# Fitting a minibinder to a cysteine-rich repeat protein

How can one small protein cover oily side chains and also satisfy the polar groups beside them? This is the problem posed by our target, a cysteine-rich repeat protein from Hyphomicrobiales, possibly just one domain of it. The site combines largely hydrophobic helical surfaces with glycine-rich loop backbone and scattered positive charges. Burying hydrocarbon is generally favorable, but a polar group stripped of water needs a new partner.

Target sequence: MHTRLSFVAGATLLALLSLTSASRAETISFADAVTTLATDCGSDIKKHCKGLNLGEGKIQACLEKNAGKVSPTCTATLANVTASIKQRLAAQSSFVKVCEHDAAQYCSGVKGEGNLLSCLVKAKRVNERQCGQVITDAGWR

Starting minibinder, 67 residues: QITLEDLIEDDDDEDEEVGMLAVIMEIIGGPPEEIEIVMSDSDRDSPNFLKLFEKFQKKIEEFRRRR

The two are predicted to dock like this:
Amino acid sequence: MHTRLSFVAGATLLALLSLTSASRAETISFADAVTTLATDCGSDIKKHCKGLNLGEGKIQACLEKNAGKVSPTCTATLANVTASIKQRLAAQSSFVKVCEHDAAQYCSGVKGEGNLLSCLVKAKRVNERQCGQVITDAGWR
Amino acid sequence: QITLEDLIEDDDDEDEEVGMLAVIMEIIGGPPEEIEIVMSDSDRDSPNFLKLFEKFQKKIEEFRRRR
Repeated sequence: MHTRLSFVAGATLLALLSLTSASRAETISFADAVTTLATDCGSDIKKHCKGLNLGEGKIQACLEKNAGKVSPTCTATLANVTASIKQRLAAQSSFVKVCEHDAAQYCSGVKGEGNLLSCLVKAKRVNERQCGQVITDAGWR
Repeated sequence: QITLEDLIEDDDDEDEEVGMLAVIMEIIGGPPEEIEIVMSDSDRDSPNFLKLFEKFQKKIEEFRRRR
């Protein structure tokens, strides 16, 4: 005998924007790269590429040749790990020059590239400059 | 000369990870013995990674001696 009026919420329009950021704030560690590749690509690499000689990018070329048979996750993971590792190594080779002024100002007299990176990461003002980005990319933050 | 199959001798997780480290070294594009890396504190504080890297180096050295 009693009827209750229920309000039904209107349909929400969900616009899913797949924003793939090509750049990351942090580069991948070697330990994480190994684990991630084993998880996402280990089966595919063993199945399709196990017998290839190591060197000259043959494993990467093999996965590209077999892209239709390799999981999309492996393909994406390989690309991301490759870019991230190369970015880390580039930062490790370039930070001395990029951080030249900050090293002279905040870390004068420090010997050794690892010690220099550890000193620079402690300098708060360095974190807000291009030197701060390169020490983060080198894997010290 | 050395194949991924040579590094993954057993079908276990540790040999698979040695194989993946070799893939990473190929991505870097240098000879394994000439690759200069500055390990972060997180890599150096990972005993599992240090053990894996040591096993990788031993397998490479062992294979080099067969030549």

All structures and binding outcomes here are predicted, not measured. In each round, a script makes swaps in the best binder so far, called the template. Swapped residues always belong to the binder, and the residues they touch belong to the target.

## Round 1: I28V + I35L

Ile28, in the binder's first helix, rests against target Phe30 and Leu89. Ile35, in the second, has no steady contact.

With I28V + I35L, the binder is predicted to grip the target far better, and it becomes the template. Val28 only grazes the target, while Leu35 reaches Phe30. Binder Val38 also gains Phe30 as Ile37 loses it. The helices may now fit better around this aromatic ring, though neither swap can be credited alone.

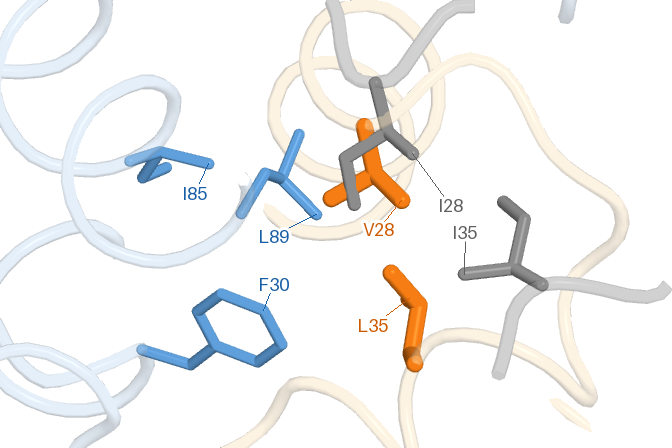
I28V + I35L near target Phe30, Ile85 and Leu89, with old side chains gray, new ones orange and target residues blue. Each close-up shows one of several predicted models, with close polar atoms joined by dashes; the text counts only contacts that most of the models share.

## Round 2: I8M + E17L

Ile8, in the binder's opening loop, touches target Lys46 and Lys50. Glu17, in the first helix, lies against Val34.

For this variant, predicted affinity declines sharply. Met8 keeps only Lys46, Leu17 adds Thr35, and binder Ile27 loses its backbone hydrogen bond to target Lys86. These modest changes do not readily explain so large a drop.

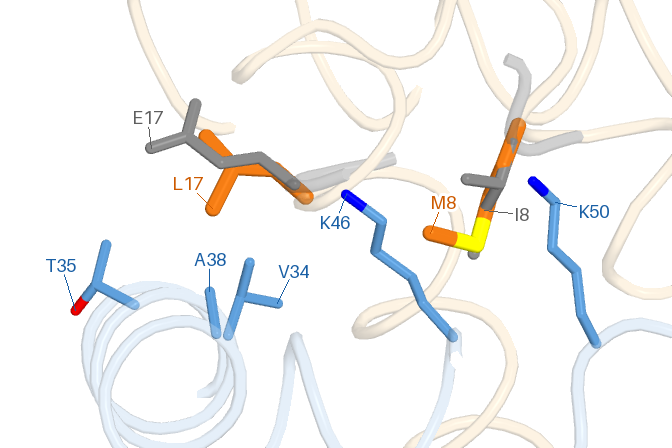
I8M + E17L with target Val34, Thr35, Lys46 and Lys50.

## Round 3: E16K + E26K

Both glutamates sit in the first helix. Glu16 touches target Ala38, while Glu26 hydrogen-bonds to the backbone of Gly57 and Lys58.

Grafting these swaps onto the template greatly loosens its predicted grip. The variant cannot be placed reliably, so its contacts are unknown. Lysine's side chain cannot accept hydrogen bonds as glutamate's does, and nearby target lysines may repel either new charge.

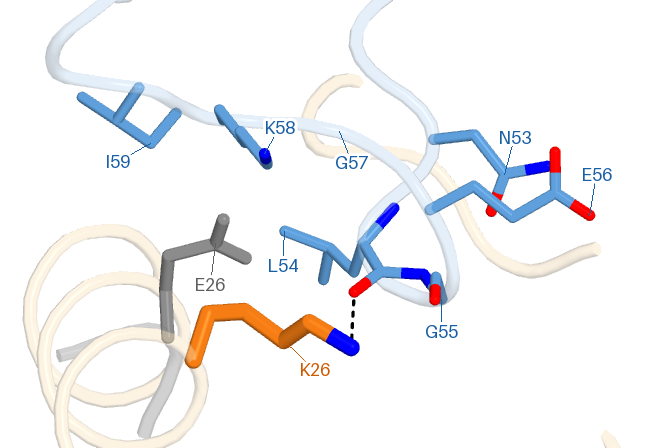
E26K beside the target stretch from Asn53 to Ile59.

## Round 4: E5K + D13E + L52I

Loop residue Glu5 pairs backbone to backbone with target Lys50. Asp13 has no steady partner, and binder Leu52, in the fourth helix, touches Val34.

Predicted binding resembles that of the template, which is kept. Lys5 retains the pairing, Glu13 stays unengaged and Ile52 loses Val34. The charge reversal is probably tolerated because that hydrogen bond uses main-chain atoms.

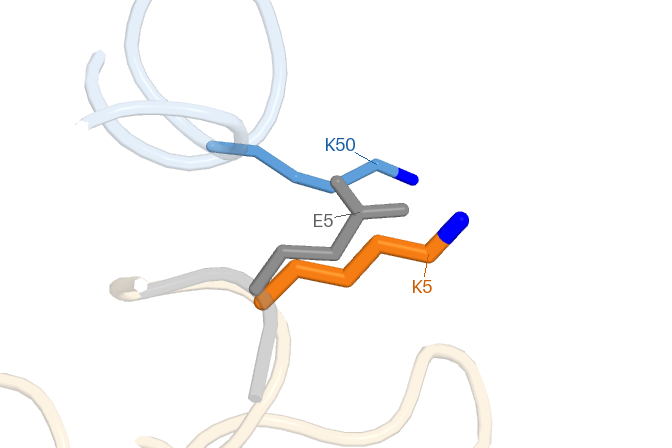
E5K next to target Lys50.

## Round 5: Q1M + M20F

Terminal Gln1 hydrogen-bonds to target Asn53. Met20, in the first helix, nestles among Val34, Leu37, Ala38 and Ile45.

With Q1M + M20F, the binder is expected to grip far worse, and no trustworthy bound arrangement emerges. A rigid ring may not fit where flexible methionine does, although Met1 also gives up a hydrogen-bonding side chain.

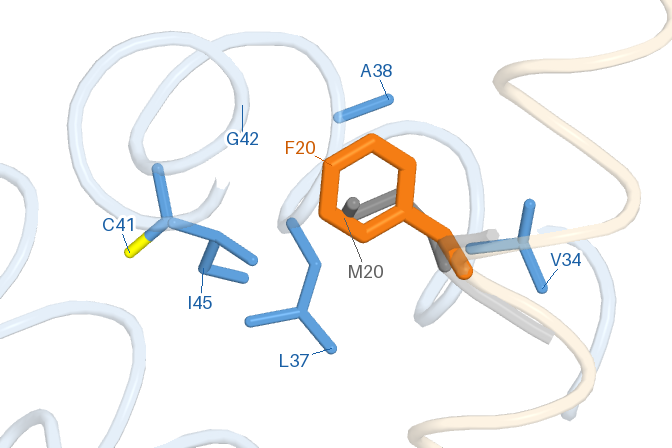
M20F among target Val34, Leu37, Ala38 and Ile45.

## Round 6: A22L + V38R

Ala22, in the first helix, touches target Leu54. Val38, in the second, contacts Phe30, Arg88 and Leu89, and its backbone bonds to Gln92.

Computed affinity holds steady, so the template stays. Leu22 still meets Leu54, while Arg38 drops Arg88 and adds a hydrogen bond to Gln92. Arginine's hydrocarbon stem plausibly stands in for valine against Phe30 and Leu89.

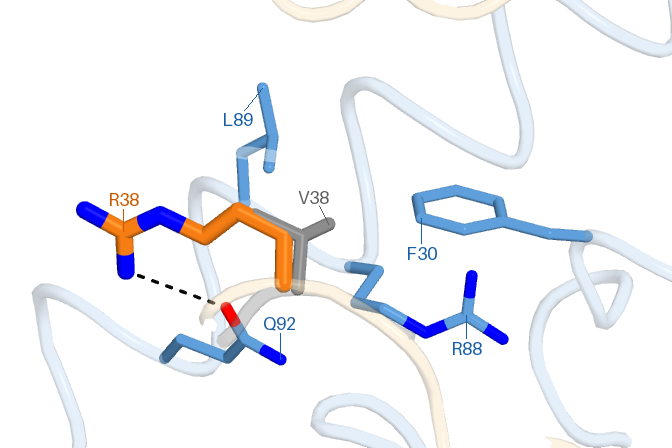
V38R with target Phe30, Arg88, Leu89 and Gln92.

## Round 7: I24V + V38E

Ile24, in the first helix, contacts target Phe30, Ala33, Val34 and Ile85. Val38 lies against Phe30, Arg88 and Leu89.

Adding this pair loosens the modelled grip considerably. Val24 no longer reaches Ile85, and Glu38 touches only Gln92. A carboxylate probably suits the hydrophobic patch poorly, but the two effects are not separated.

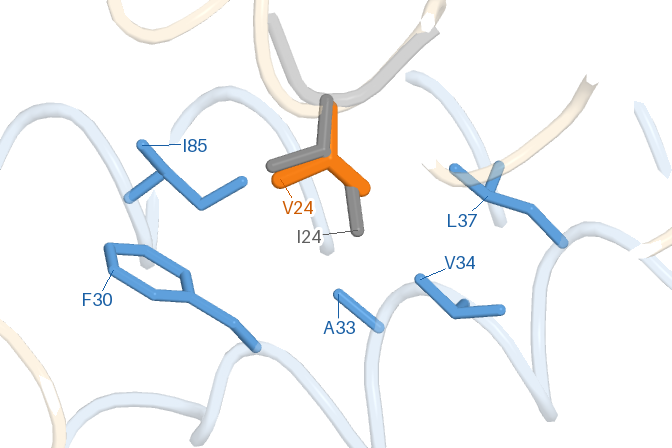
I24V among target Phe30, Ala33, Val34 and Ile85.

## Round 8: I27L + L35A + I37R

Ile27, late in the first helix, contacts target Thr82 and Ile85. In the second helix, Leu35 meets Phe30 and Ile37 skims Gln92.

Predicted binding trails that of the template. Leu27 keeps its partners and adds Gln60, Arg37 remains peripheral, and Ala35 hardly reaches Phe30. Reduced coverage of that ring is a plausible cost.

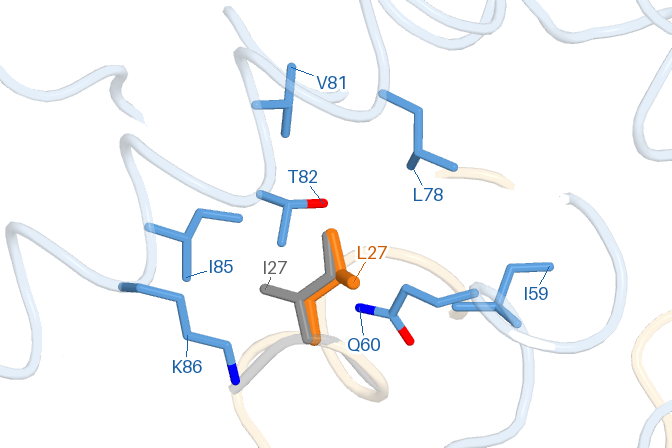
I27L near target Gln60, Thr82, Ile85 and Lys86.

## Round 9: E5K + D43A

Glu5 pairs with the backbone of target Lys50. Asp43, in the third helix, hydrogen-bonds to the backbone of Phe30 and Ala31.

With E5K + D43A, the predicted grip is far worse. Lys5 preserves its pairing, as in round 4, but Ala43 has no lasting contact, making it the likelier cause. Aspartate probably caps the start of a target helix, where backbone NH groups lack partners within the helix.

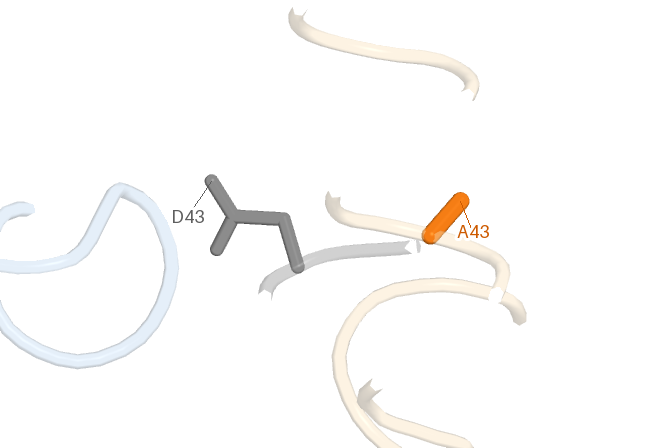
D43A, with the old binder laid onto the new pose and no target residue near enough to draw.

## Round 10: V28Y + L52Y

Val28 lightly brushes target Phe30, Ile85 and Leu89, and binder Leu52 touches Val34.

For the double tyrosine variant, predicted affinity falls steeply. Tyr28 finds no steady partner, Tyr52 only grazes Val34, and the binder shifts, separating its Met20 from target Leu37. The rings may be too bulky for the original seating.

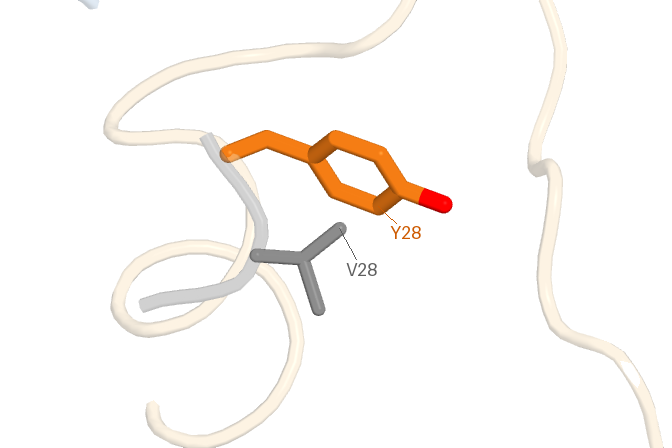
V28Y, with the old binder overlaid on the new pose and no target residue within drawing range.

## Round 11: D43I + R44V

Asp43 bonds to the backbone of target Phe30 and Ala31, while its neighbor Arg44 just reaches Trp140.

Grafting on these swaps greatly weakens the computed grip. Val44 still brushes Trp140, but Ile43 disengages. As with alanine, the likely problem is that hydrocarbon cannot replace aspartate's hydrogen bonds.

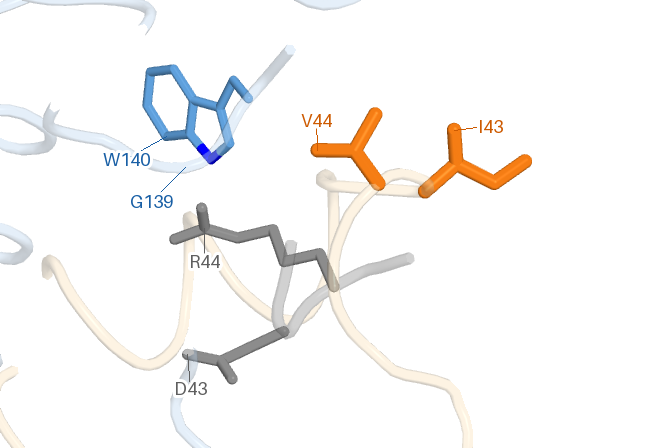
D43I + R44V near target Gly139 and Trp140, with the old binder laid onto the new pose.

## Round 12: Q1M + E26L + V38R

Gln1 hydrogen-bonds to target Asn53, and Glu26 to the backbone of Gly57 and Lys58. Val38 contacts Phe30, Arg88 and Leu89.

Modelled binding falls short of the template's. Met1 and Leu26 still touch the target loop but lose their hydrogen bonds, while Arg38 keeps Phe30 and Leu89. Since V38R is tolerated in round 6, the missing bonds are the likelier explanation.

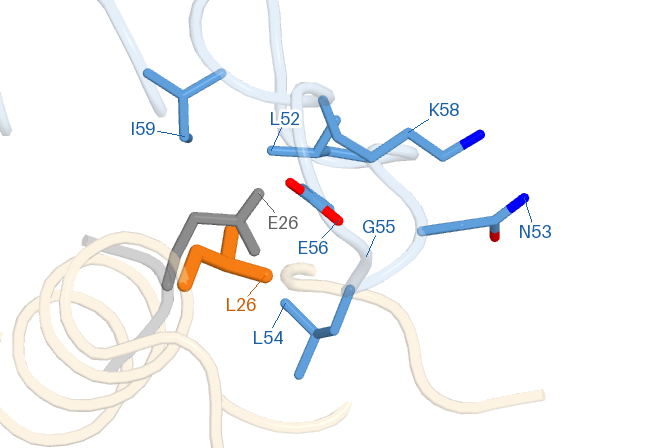
E26L beside target Leu54, Gly55 and Ile59.

## Round 13: I24V + D41P

Ile24 sits against target Phe30, Ala33, Val34 and Ile85. Asp41, in the third helix, touches Trp140 and pairs backbone to backbone with Gly139.

With I24V + D41P, the binder is predicted to hold far less well. Val24 loses Ile85, Pro41 loses the Gly139 bond, and binder Leu35 and Val38 leave target Phe30. Proline has no backbone NH and restricts the chain, which may contribute.

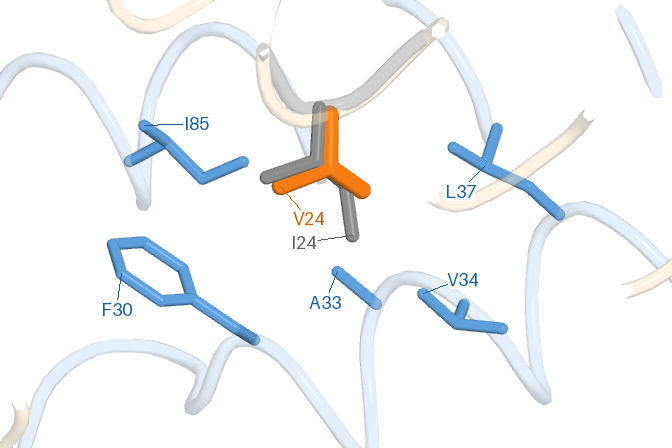
I24V with target Phe30, Val34, Leu37 and Ile85.

## Round 14: I24V + D43E

Ile24 bridges target Phe30 and Ile85, and Asp43 bonds to the backbone of Phe30 and Ala31.

For this variant, expected affinity declines sharply. Val24 again loses Ile85. Glu43 gains a salt bridge to Arg88 and keeps the Phe30 bond, but loses the one to Ala31. Side-chain length may matter at position 43 even when charge is preserved, though the accompanying swap clouds the comparison.

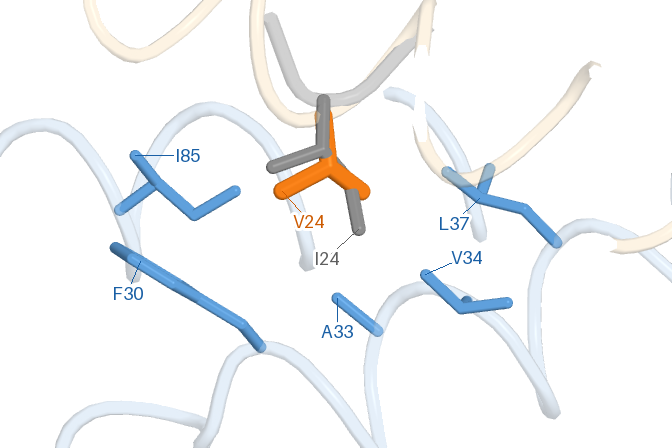
I24V facing target Phe30, Ala33, Val34 and Ile85.

## Round 15: M20P + V23E

Within the first helix, Met20 contacts target Val34, Leu37, Ala38 and Ile45, and Val23 meets Ile59.

Introducing both swaps loosens the predicted grip drastically and leaves the binder's placement uncertain. Proline may distort the helix, and glutamate brings charge to an oily surface. Either could be responsible.

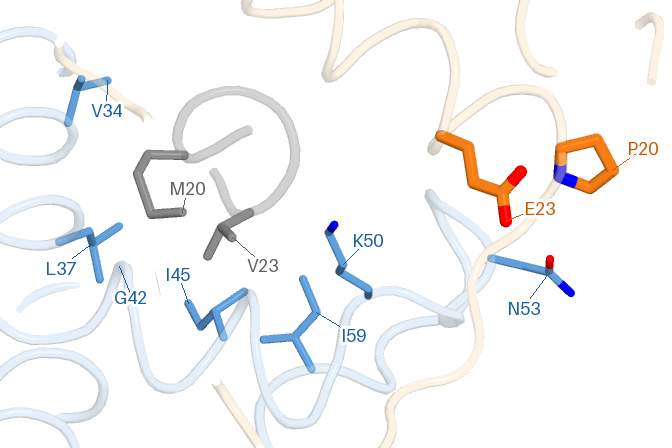
M20P + V23E, laid onto the template's pose, near target Val34, Leu37, Ile45 and Ile59.

## Round 16: E16Q + I24V + V38R

Glu16 touches target Ala38. Ile24 contacts Phe30, Ala33, Val34 and Ile85, and Val38 meets Phe30, Arg88 and Leu89.

Predicted binding surpasses that of the template, and all three swaps carry forward. Gln16 hydrogen-bonds to the Ala38 backbone and touches Gly42. Val24 holds Phe30 and Ile85, and Arg38 lies along Phe30, Leu89 and Gln92.

Unlike glutamate, glutamine can donate a hydrogen bond to a backbone carbonyl, which may help, although no swap is isolated. Notice that I24V also appears in three variants that fare far worse, each lacking its Ile85 contact. Its effect may depend on its companions.

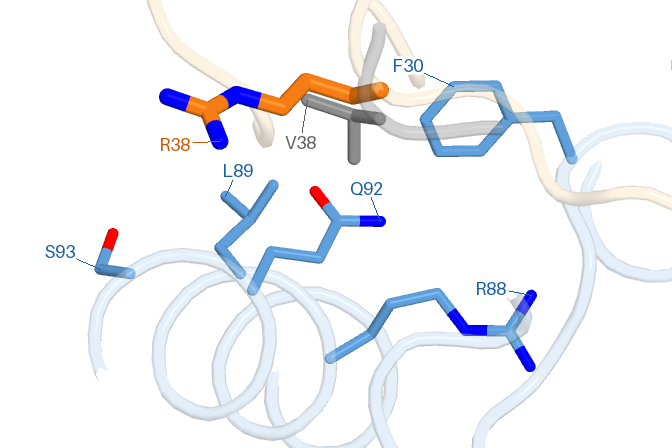
V38R beside target Phe30, Leu89 and Gln92.

## Round 17: D11S + I27V + D41P

In the new template, loop residue Asp11 forms a salt bridge with target Lys46. The backbones of Ile27 and Asp41 bond to target Lys86 and Gly139, respectively.

With these swaps, the modelled grip is worse. All three positions stay near the target, but the salt bridge and those hydrogen bonds disappear. Any of these polar losses could contribute.

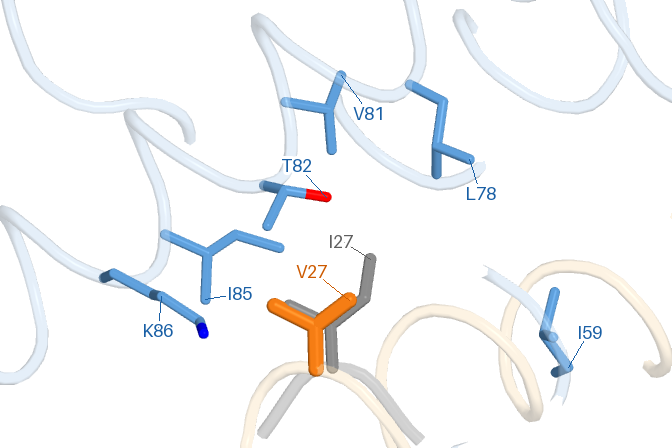
I27V near target Thr82, Ile85 and Lys86.

## Round 18: M20A + A22I

Met20 spans target Val34, Leu37, Ala38, Gly42 and Ile45, while Ala22 touches Leu54.

For M20A + A22I, computed affinity declines. Ile22 adds Ile59, but Ala20 cannot reach Gly42 or Ile45, and binder Asp11 and Gln16 lose their polar links. Alanine probably underfills the space that methionine occupies.

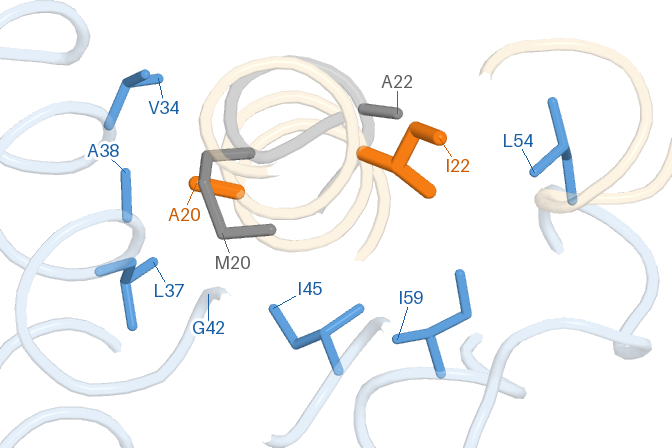
M20A + A22I with target Val34, Gly42, Ile45, Leu54 and Ile59.

## Round 19: E5L + I27L

Glu5 pairs with the backbone of target Lys50. Ile27 touches Thr82 and Ile85, and its backbone bonds to Lys86.

Grafting on both leucines leaves the predicted grip about unchanged, and the template stays. The backbone bonds persist, and Leu27 trades Thr82 for Leu78, apparently an even exchange.

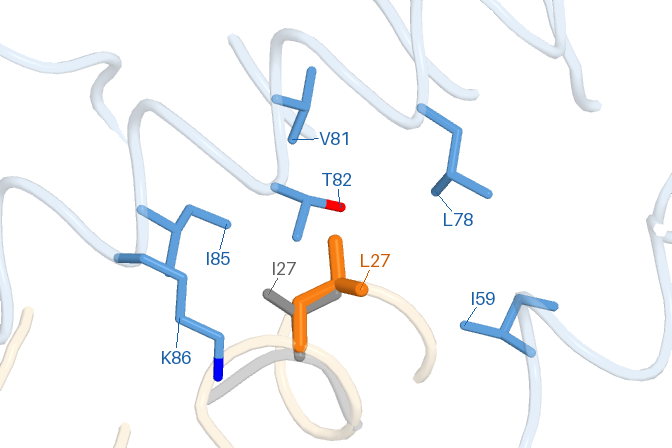
I27L among target Leu78, Thr82, Ile85 and Lys86.

## What this target wants from a binder

The best design comes from round 16 and carries E16Q + I24V + I28V + I35L + V38R. It is predicted to bind far better than the start, with a confidently modelled interface.

Final sequence: QITLEDLIEDDDDEDQEVGMLAVVMEIVGGPPEELEIRMSDSDRDSPNFLKLFEKFQKKIEEFRRRR

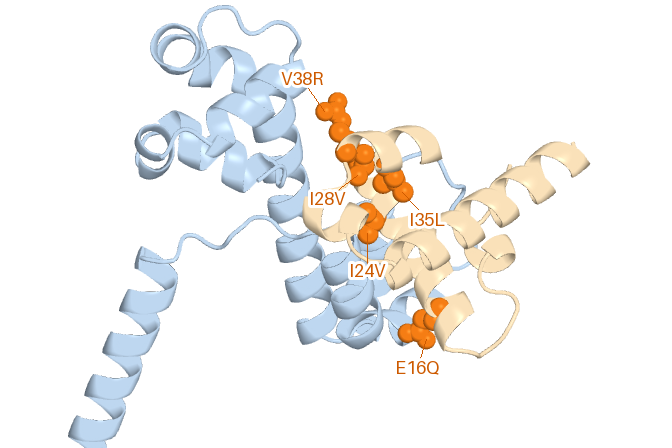
The final complex, with the target pale blue, the binder pale orange and side chains that differ from the start as orange spheres.

The predictions favor a hydrophobic center built from moderately sized side chains. Flexible binder Met20 stretches from target Val34 to Ile45, and binder Val23 adjoins it. Binder Val24, Val28 and Leu35 surround target Phe30, joined by valine or arginine at position 38. Position 27 accepts isoleucine or leucine against target Ile85.

Around this center, they favor polar side chains matched to target backbone: binder Asp43 at Phe30 and Ala31, Glu26 at the loop around Gly57, and Gln16 at Ala38. Binder Asp11 pairs with target Lys46, and binder Asp41 bonds through its main chain to Gly139. The binder's opening loop also pairs through its backbone, with target Lys50, Leu52 and Leu54, and position 5 tolerates quite different side chains.

The predictions disfavor variants that replace binder Met20, Glu26 or Asp43, shrink Leu35 to alanine, or carry proline at 20 or 41, glutamate at 23 or 38, or tyrosines at 28 and 52. Because every round combines swaps, these preferences are inferences, firmest at positions 20, 26 and 43, where different replacements point the same way.